How does a small protein grip a surface that offers both backbone hydrogen-bonding groups and greasy side chains? The polar groups need well-aligned partners to replace water, while the hydrophobic ones need a cover that fits. This is the problem posed by a site built largely of β-strands on Peptidase S1 from Brevundimonas, approached here with an 85-residue minibinder. All structures and outcomes below are computed, so each verdict reflects a predicted interface score and not a measured affinity.

Target sequence: MIKALFVASALQLTLAASVNAQEIGIEPIYGRVSLAAGGEHAVELKAGGLENIDVTELLPSCRGFVSRGPHFVVDYTAGEAPLVFLVHSKADTTLLVNFPNGSWACDDDSGLNGGDPGLVIFAAPSGQYDIWVGAKEEWATPDATLRITDSAVD

Starting binder: RRRRFRGRRERRAVVVGRADPEIMREALAVVLGDDDDVDLPPNALPDDPDMPTIVSIETDDGVRRVEISVERTPDGPMYTFRLLN

Backbone model:
């Protein structure tokens, strides 16, 4: 799949979308998993990233400071349940997800009520999901747990 | 049937990749965090990515305000539901 053509630029003189990890084939920092119906997975990671990339520069409606490459990748096979991403951290974090069709979703609901970010995706397509767990504070790399499920999350 | 633990208020975005009424009802129930079975009001879905719609939903916990935004994708519109209160 050619997610890297997301920018549609054949010349690399200027890459306004240089934060799109799919363009350069960067491997996920904390690995990948195949997830199917009824599956779940949790991964311990450091949110943010040393590159301290401000997500708003690519996606004005999203927030957080992230690494260049994704923190994690899910190769998803859809079932009937929604696909759920949840982040838990003592620090304020953000969640950014790139869908198999190239679309983006994010949640920056951290900090206001003490809640952690999360995304619940109904009718989620099968394919590759790239996940960034951002830090709300510049240059921060706090500990976080990312949970991914395609089952009843109770 | 309860699918989630409601001990603490959790904020989350709910994304809908297909404008199916039953899926929309399920998404609304999840974003509200209650067992309410409420259809979206008519004309609640936005058609301009720059102009989200805010809907008011009466629940047992009072009036809840849900922001609905749209993004155009190669597979059609994708909606995101967010609880404002």
């Amino acid at each position: 799949m050619i997610k890297a053509l997301f920018v549609a630029s054949a010349l690399q003189l200027t890459l306004a979308a240089s934060v799109n990890a799919q363009e350069i084939g960067i491997e996920p920092i904390y690995g990948r998993v195949s997830l199917a119906a009824g599956g779940e997975h949790a991964v311990e990671l450091k949110a943010g990233g040393l590159e301290n990339i401000d997500v708003t520069e690519l996606l004005p409606s999203c927030r957080g400071f992230v690494s260049r490459g994704p923190h994690f990748v899910v190769d998803y096979t859809a079932g009937e349940a929604p696909l759920v991403f949840l982040v838990h951290s003592k620090a304020d974090t953000t969640l950014l997800v790139n869908f198999p069709n190239g679309s983006w979703a994010c949640d920056d609901d951290s900090g206001l009520n003490g809640g952690d970010p999360g995304l619940v995706i109904f009718a989620a397509p099968s394919g590759q999901y790239d996940i960034w767990v951002g830090a709300k504070e510049e240059w921060a790399t706090p500990d976080a747990t990312l949970r991914i499920t395609d089952s009843a999350v109770d | 049937r309860r699918r989630r633990f409601r001990g603490r208020r959790e904020r989350r975005a709910v994304v809908v990749g297909r404008a199916d009424p039953e899926i929309m009802r399920e998404a609304l129930a999840v974003v509200l965090g209650d067992d309410d079975d409420v259809d979206l009001p008519p004309n609640a879905l936005p058609d301009d990515p720059d102009m989200p719609t805010i809907v008011s939903i009466e629940t047992d916990d009072g009036v809840r305000r849900v922001e609905i935004s749209v993004e155009r994708t190669p597979d059609g519109p994708m909606y995101t539901f967010r609880l404002l209160n």

In the starting model, A13 and V15 of the binder's first strand, together with G17 just beyond it, form backbone hydrogen bonds along target G118, V120 and F122. The binder's first helix lays I23, E26, A27 and V30 against target F122, and R82 in its fourth strand forms a salt bridge with target D107. Edits always refer to the binder, and each variant is compared with the current lead, initially this starting design.

What happens when E71I replaces a glutamate in the binder's third strand with a branched hydrophobic residue?

Result: The variant is about level by the score, and the edit is not kept. The glutamate only grazes target W104, and isoleucine likewise just brushes S103 and W104. Nearby, binder T73 gains contact with target N101 while binder D75 loses its hydrogen bond to that residue. Binder V30 and M78 also slip off target V120 and S103, respectively, with no net effect.

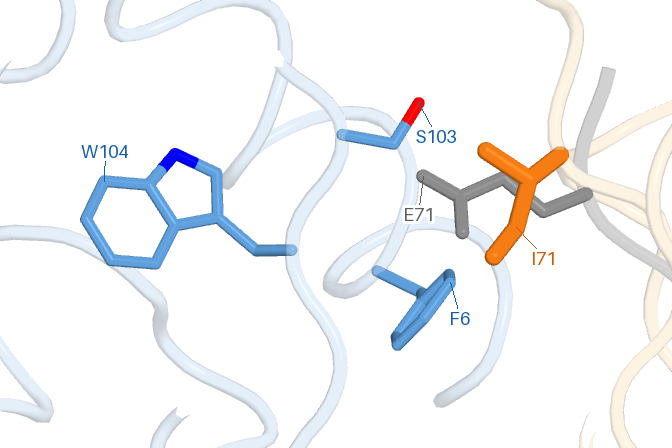
E71I is shown near target F6, S103 and W104, with the old side chain gray, the new one orange and target residues blue. The close-ups each come from a single predicted structure, whose polar contacts are dashed; the text counts only contacts that most of the models share.

How does the first helix respond to A27L, which enlarges a side chain facing target F122?

Result: By the score, this variant is far inferior, so alanine stays. Leucine still meets target F122, but the binder shifts its pose. Binder A13 loses its backbone hydrogen bond to target G118 and its contact with D107, while binder V14 and V16 form new backbone bonds to target V120 and F122. The likely explanation is that the extra bulk cannot fit without disturbing the strand pairing.

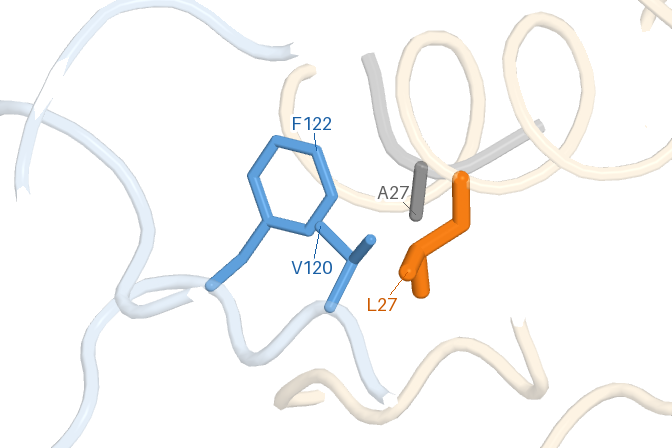
A27L appears beside target V120 and F122.

What does trimming the third-strand glutamate with E71A do?

Result: The score is essentially unchanged, and the starting design remains the current lead. Alanine gives up the faint contact with target W104 at no apparent cost. Since glutamate, isoleucine and alanine fare alike, this position seems to contribute little.

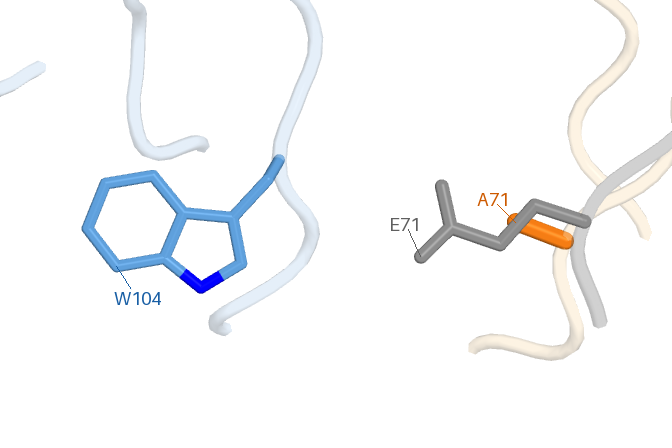
E71A is drawn with target W104.

What follows from G17L, which adds a side chain in the loop just after the first strand?

Result: The variant is superior by the score and becomes the current lead. Glycine offers only a backbone hydrogen bond to target F122. Leucine keeps that bond and also rests against target F99 and A123. The gain plausibly comes from covering hydrophobic surface at the end of the paired strand while leaving the pairing intact.

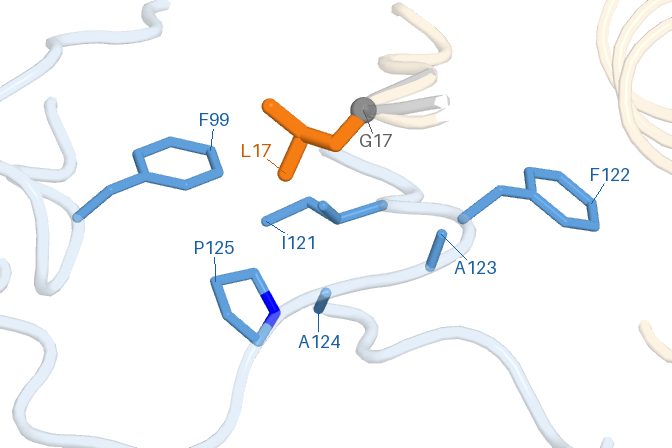
G17L is shown among target F99, I121, F122, A123, A124 and P125.

Does V55I, a small enlargement in the second strand, make a difference?

Result: It scores on a par with the current lead and is set aside. Neither valine nor isoleucine holds a lasting contact with the target, so the added carbon has no evident role at the interface.

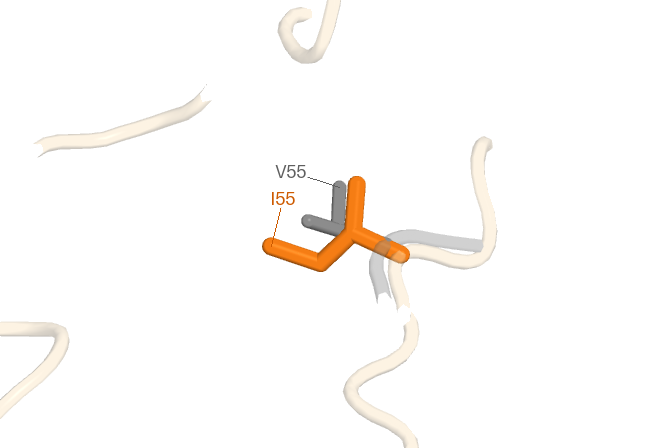
V55I is shown with no target residue close enough to draw.

How does the binder fare with G7A+E10F+R12G+R18K, in the loops on either side of its first strand?

Result: This combination is superior by the score, and all four edits join G17L in the current lead. Where binder E10 has no steady partner, F10 lies against target L86, G118, L119 and V120. Binder R12 previously covered much of that patch, whereas G12 only skims target D107 and G118. Binder position 7 stays out of contact, and K18 touches target A123 more lightly than arginine does. An aromatic ring probably suits the nonpolar patch better than arginine, although this variant cannot divide the credit among its edits.

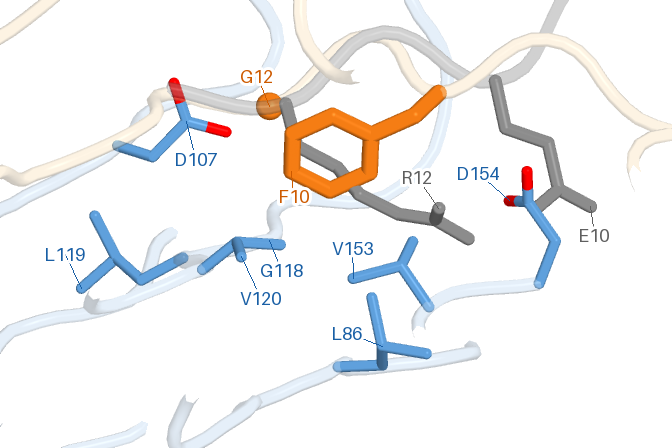
R12G and E10F are drawn with target residues including L86, D107, G118, L119 and V120.

What if G12R alone restores the arginine just before the first strand?

Result: The reversal is inferior by the score, and glycine is retained. Arginine settles against target G118, and binder A13 regains contact with target D107, but binder F10 loses its packing against target L86, G118 and L119. This isolates position 12: with F10 present, glycine is preferred to arginine, apparently because the two large side chains compete for the same surface.

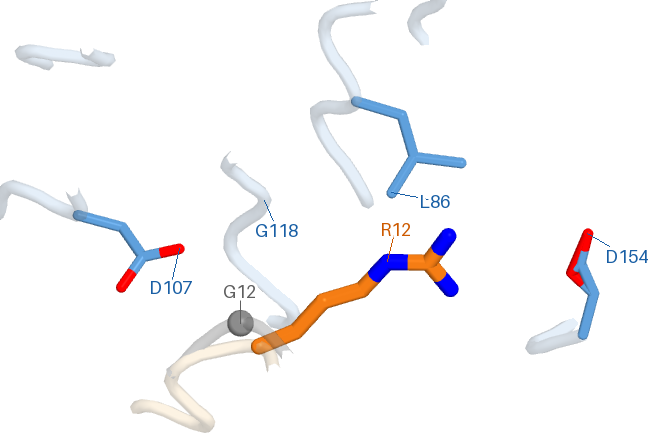
G12R appears with target L86, D107, G118 and D154.

Next door in the same loop, what comes of exchanging charge for a hydrocarbon with R11L?

Result: The score hardly moves, leaving the current lead in place. Arginine lies against target L112, which leucine scarcely reaches, and binder V15 loses contact with target F99. A hydrophobic residue near a hydrophobic partner does not necessarily pack against it.

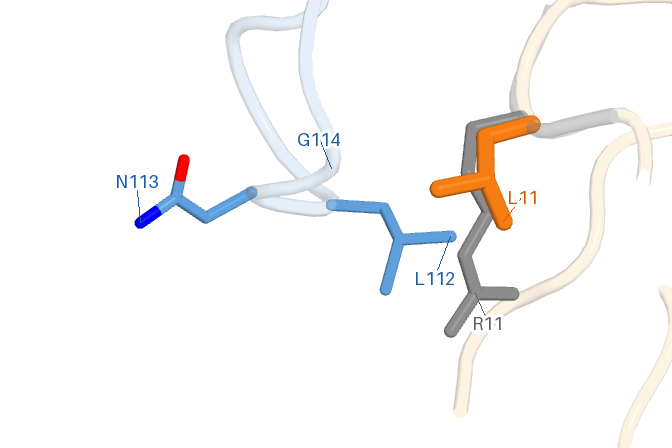
R11L is shown near target L112, N113 and G114.

Would R11H, placing a compact polar ring at that position, behave differently?

Result: This variant is also comparable by the score and is not adopted. Histidine leaves target L112 and makes only a glancing contact with D107. Together with the leucine variant, this suggests that the arginine's contact with target L112 is dispensable.

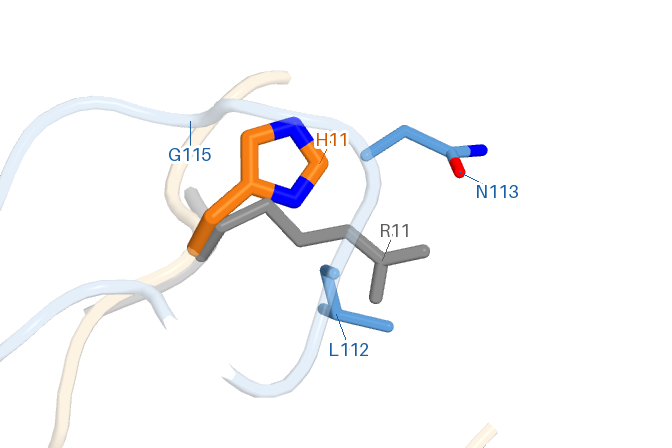
R11H is shown near target L112, N113 and G115.

What is the effect of F5E+R9H+P74V+D75Y, which alters both the N-terminal loop and the loop before the fourth strand?

Result: The set proves inferior by the score and is dropped. Binder position 5 loses a faint contact with target V153, position 9 remains unengaged, and V74 brushes target N101 but no longer S103. Binder Y75 trades the aspartate's hydrogen bond to target N101 for packing against N101 and P125. That trade might matter, but the same bond disappears without penalty in the E71I variant, so the contacts do not establish a cause.

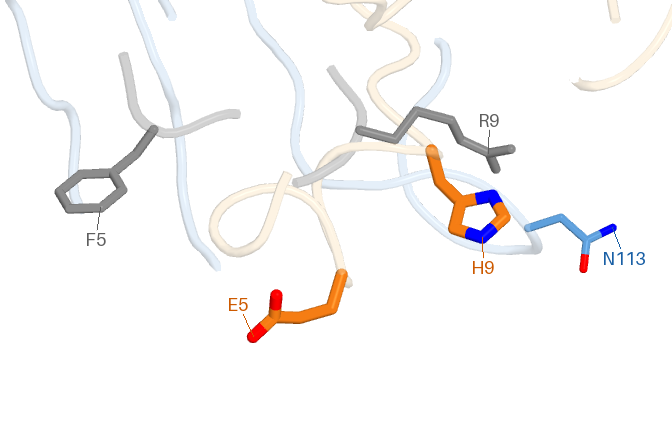
F5E and R9H are drawn with target N113, with the old binder laid onto the new pose.

Where does R8K+F10N+G12R+A27V, spanning the N-terminal loop and first helix, leave the design?

Result: It is inferior to the current lead by the score, and none of the edits is kept. Binder N10 abandons the hydrophobic patch and merely grazes target D116, while R12 takes over target L86 and G118. Binder V27 still meets target F122, and position 8 has no steady contact either way. Losing the aromatic cover is a plausible cost, but G12R is already unfavorable alone, and the effect of valine cannot be separated out.

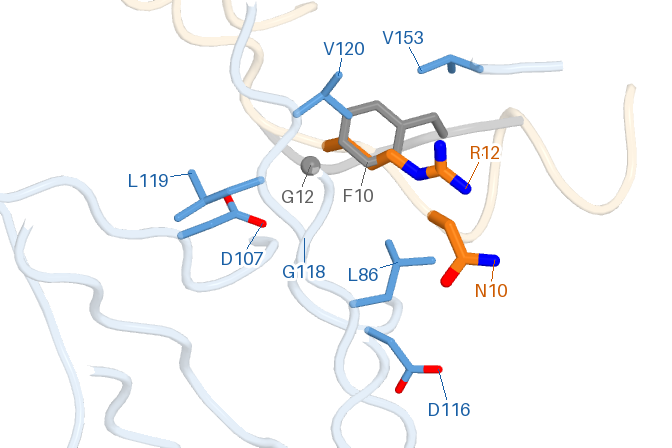
F10N and G12R appear with target residues including L86, D116, G118, L119 and V120.

How about R8A+R11F+E26D+L83A, spread across the N-terminal loop, first helix and fourth strand?

Result: The score shows no real change, so the current lead stands. Binder F11 contacts target L112 as arginine does, and D26 preserves the glutamate's contact with target F122. Binder position 8 remains free, and position 83 still only skims target L112. Elsewhere, binder V14 gains target V120 as binder F10 loses target L86. The edited positions keep their former roles, which fits the even outcome.

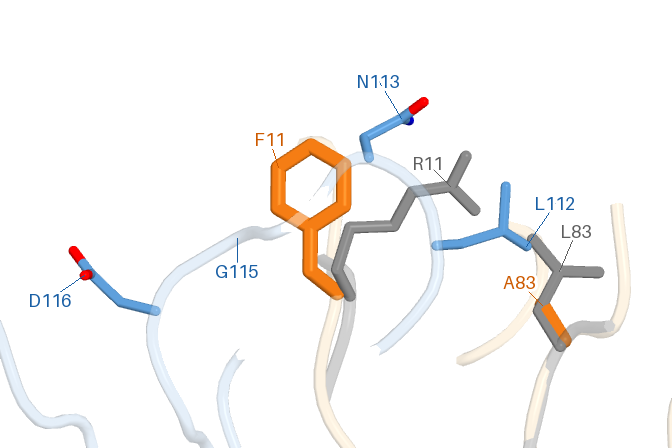
R11F and L83A are shown with target L112, N113, G115 and D116.

Does shortening a loop methionine with M51A matter?

Result: The variant roughly ties with the current lead and is not carried forward. Neither side chain engages the target steadily, so no interface contact is at stake.

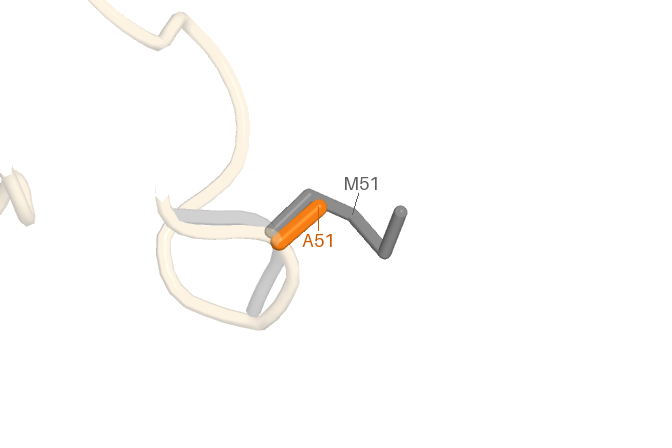
M51A is shown without target residues, as none is near enough to draw.

What happens when F10Y adds a hydroxyl to the ring on the target's hydrophobic patch?

Result: Tyrosine is about equal by the score, and phenylalanine stays. The ring still covers target L86, G118 and V120, and the residue now hydrogen-bonds to the backbone of G118, L119 and V120. Why is there no gain? One possibility is that these bonds only repay the cost of taking the polar groups out of water.

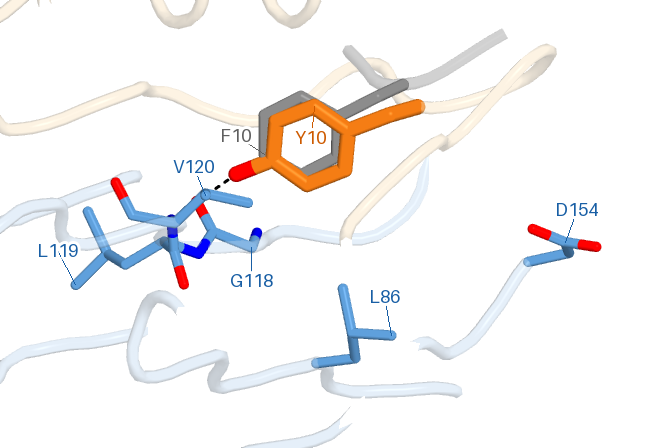
F10Y is drawn with target L86, G118, L119, V120 and D154.

How does R2F+F5H+I23W+R82K play out, with edits near the N-terminus, in the first helix and in the fourth strand?

Result: By the score the variant is inferior, and it is discarded. Binder positions 2 and 5 lose light contacts with target A152 and V153, while W23 continues to lean on target F122. The clearest change is at binder position 82. Arginine both hydrogen-bonds to the backbone of target C106 and forms a salt bridge with D107, whereas lysine hardly reaches D107. Arginine's broad guanidinium group may serve both partners in a way that lysine's amine cannot, though the other edits could share the blame.

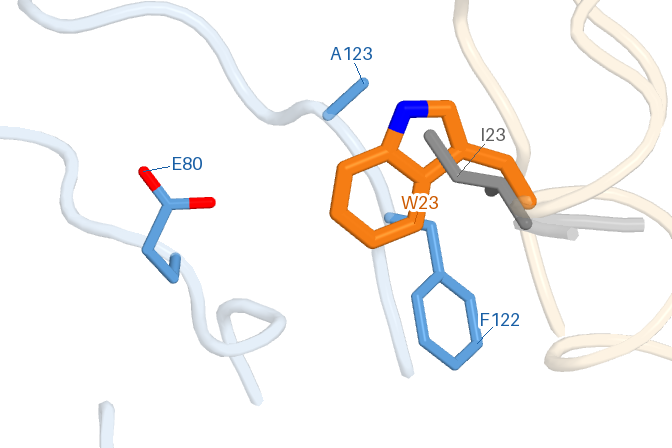
I23W appears beside target E80, F122 and A123.

What do the loop edits F10P+R11L+L17G+P74A do together?

Result: They yield a variant that is far inferior by the score, and the current lead is unchanged. Binder P10 leaves the hydrophobic patch for target N113, while L11 moves onto target G118 and V120 and makes a backbone hydrogen bond to N113. Binder G17 keeps its backbone bond to target F122 but no longer covers F99 and A123, and binder A74 falls out of contact. The pose shifts, and binder D75 and R82 lose their hydrogen bonds to target N101 and C106. Removing hydrophobic anchors from both ends of the first strand probably unsettles the interface, although no single edit is isolated.

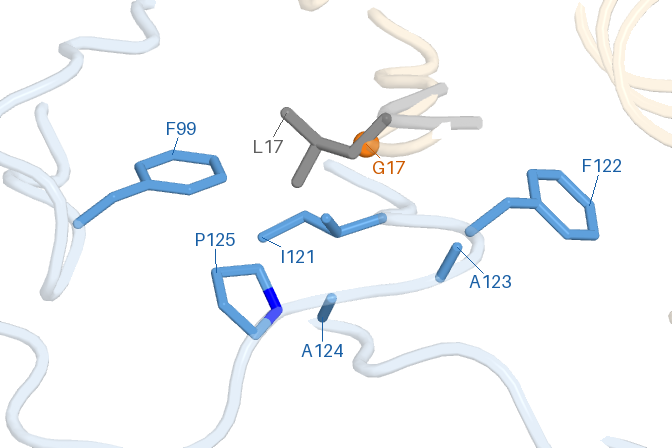
L17G is shown among target F99, I121, F122, A123, A124 and P125.

The best design overall carries G7A+E10F+R12G+G17L+R18K. It is far superior to the starting design by the score, and its interface is predicted with confidence.

Final binder: RRRRFRARRFRGAVVVLKADPEIMREALAVVLGDDDDVDLPPNALPDDPDMPTIVSIETDDGVRRVEISVERTPDGPMYTFRLLN

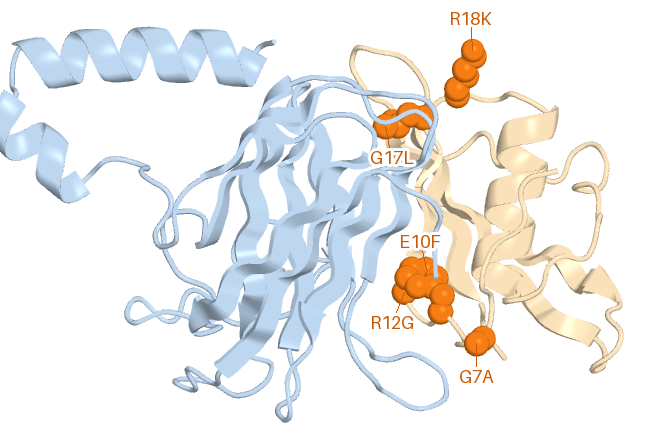
The final complex shows the target in pale blue and the binder in pale orange, with side chains that differ from the start as orange spheres.

What, then, does this target want? The predictions favor a binder strand whose backbone, at positions 13, 15 and the adjoining 17, pairs with target G118, V120 and F122, with a hydrophobic side chain at each end. At binder position 17, leucine covers target F99 and A123. At binder position 10, phenylalanine or tyrosine covers the patch around target L86 and V120, with glycine at 12 apparently leaving it room.

Around this core, the favored model surrounds target F122 with binder V14, V16, I23, E26, V30 and a small A27, and places binder V15 and M78 against target F99. It also retains binder R82 against target C106 and D107, and binder D75 against target N101, although those two binder positions are edited only in combinations. The substitutions tried at binder positions 11, 51, 55 and 71 make little difference on their own. The predictions argue against leucine's bulk at 27, arginine at 12 beside F10, and sets of edits that strip away the hydrophobic anchors or the salt bridge.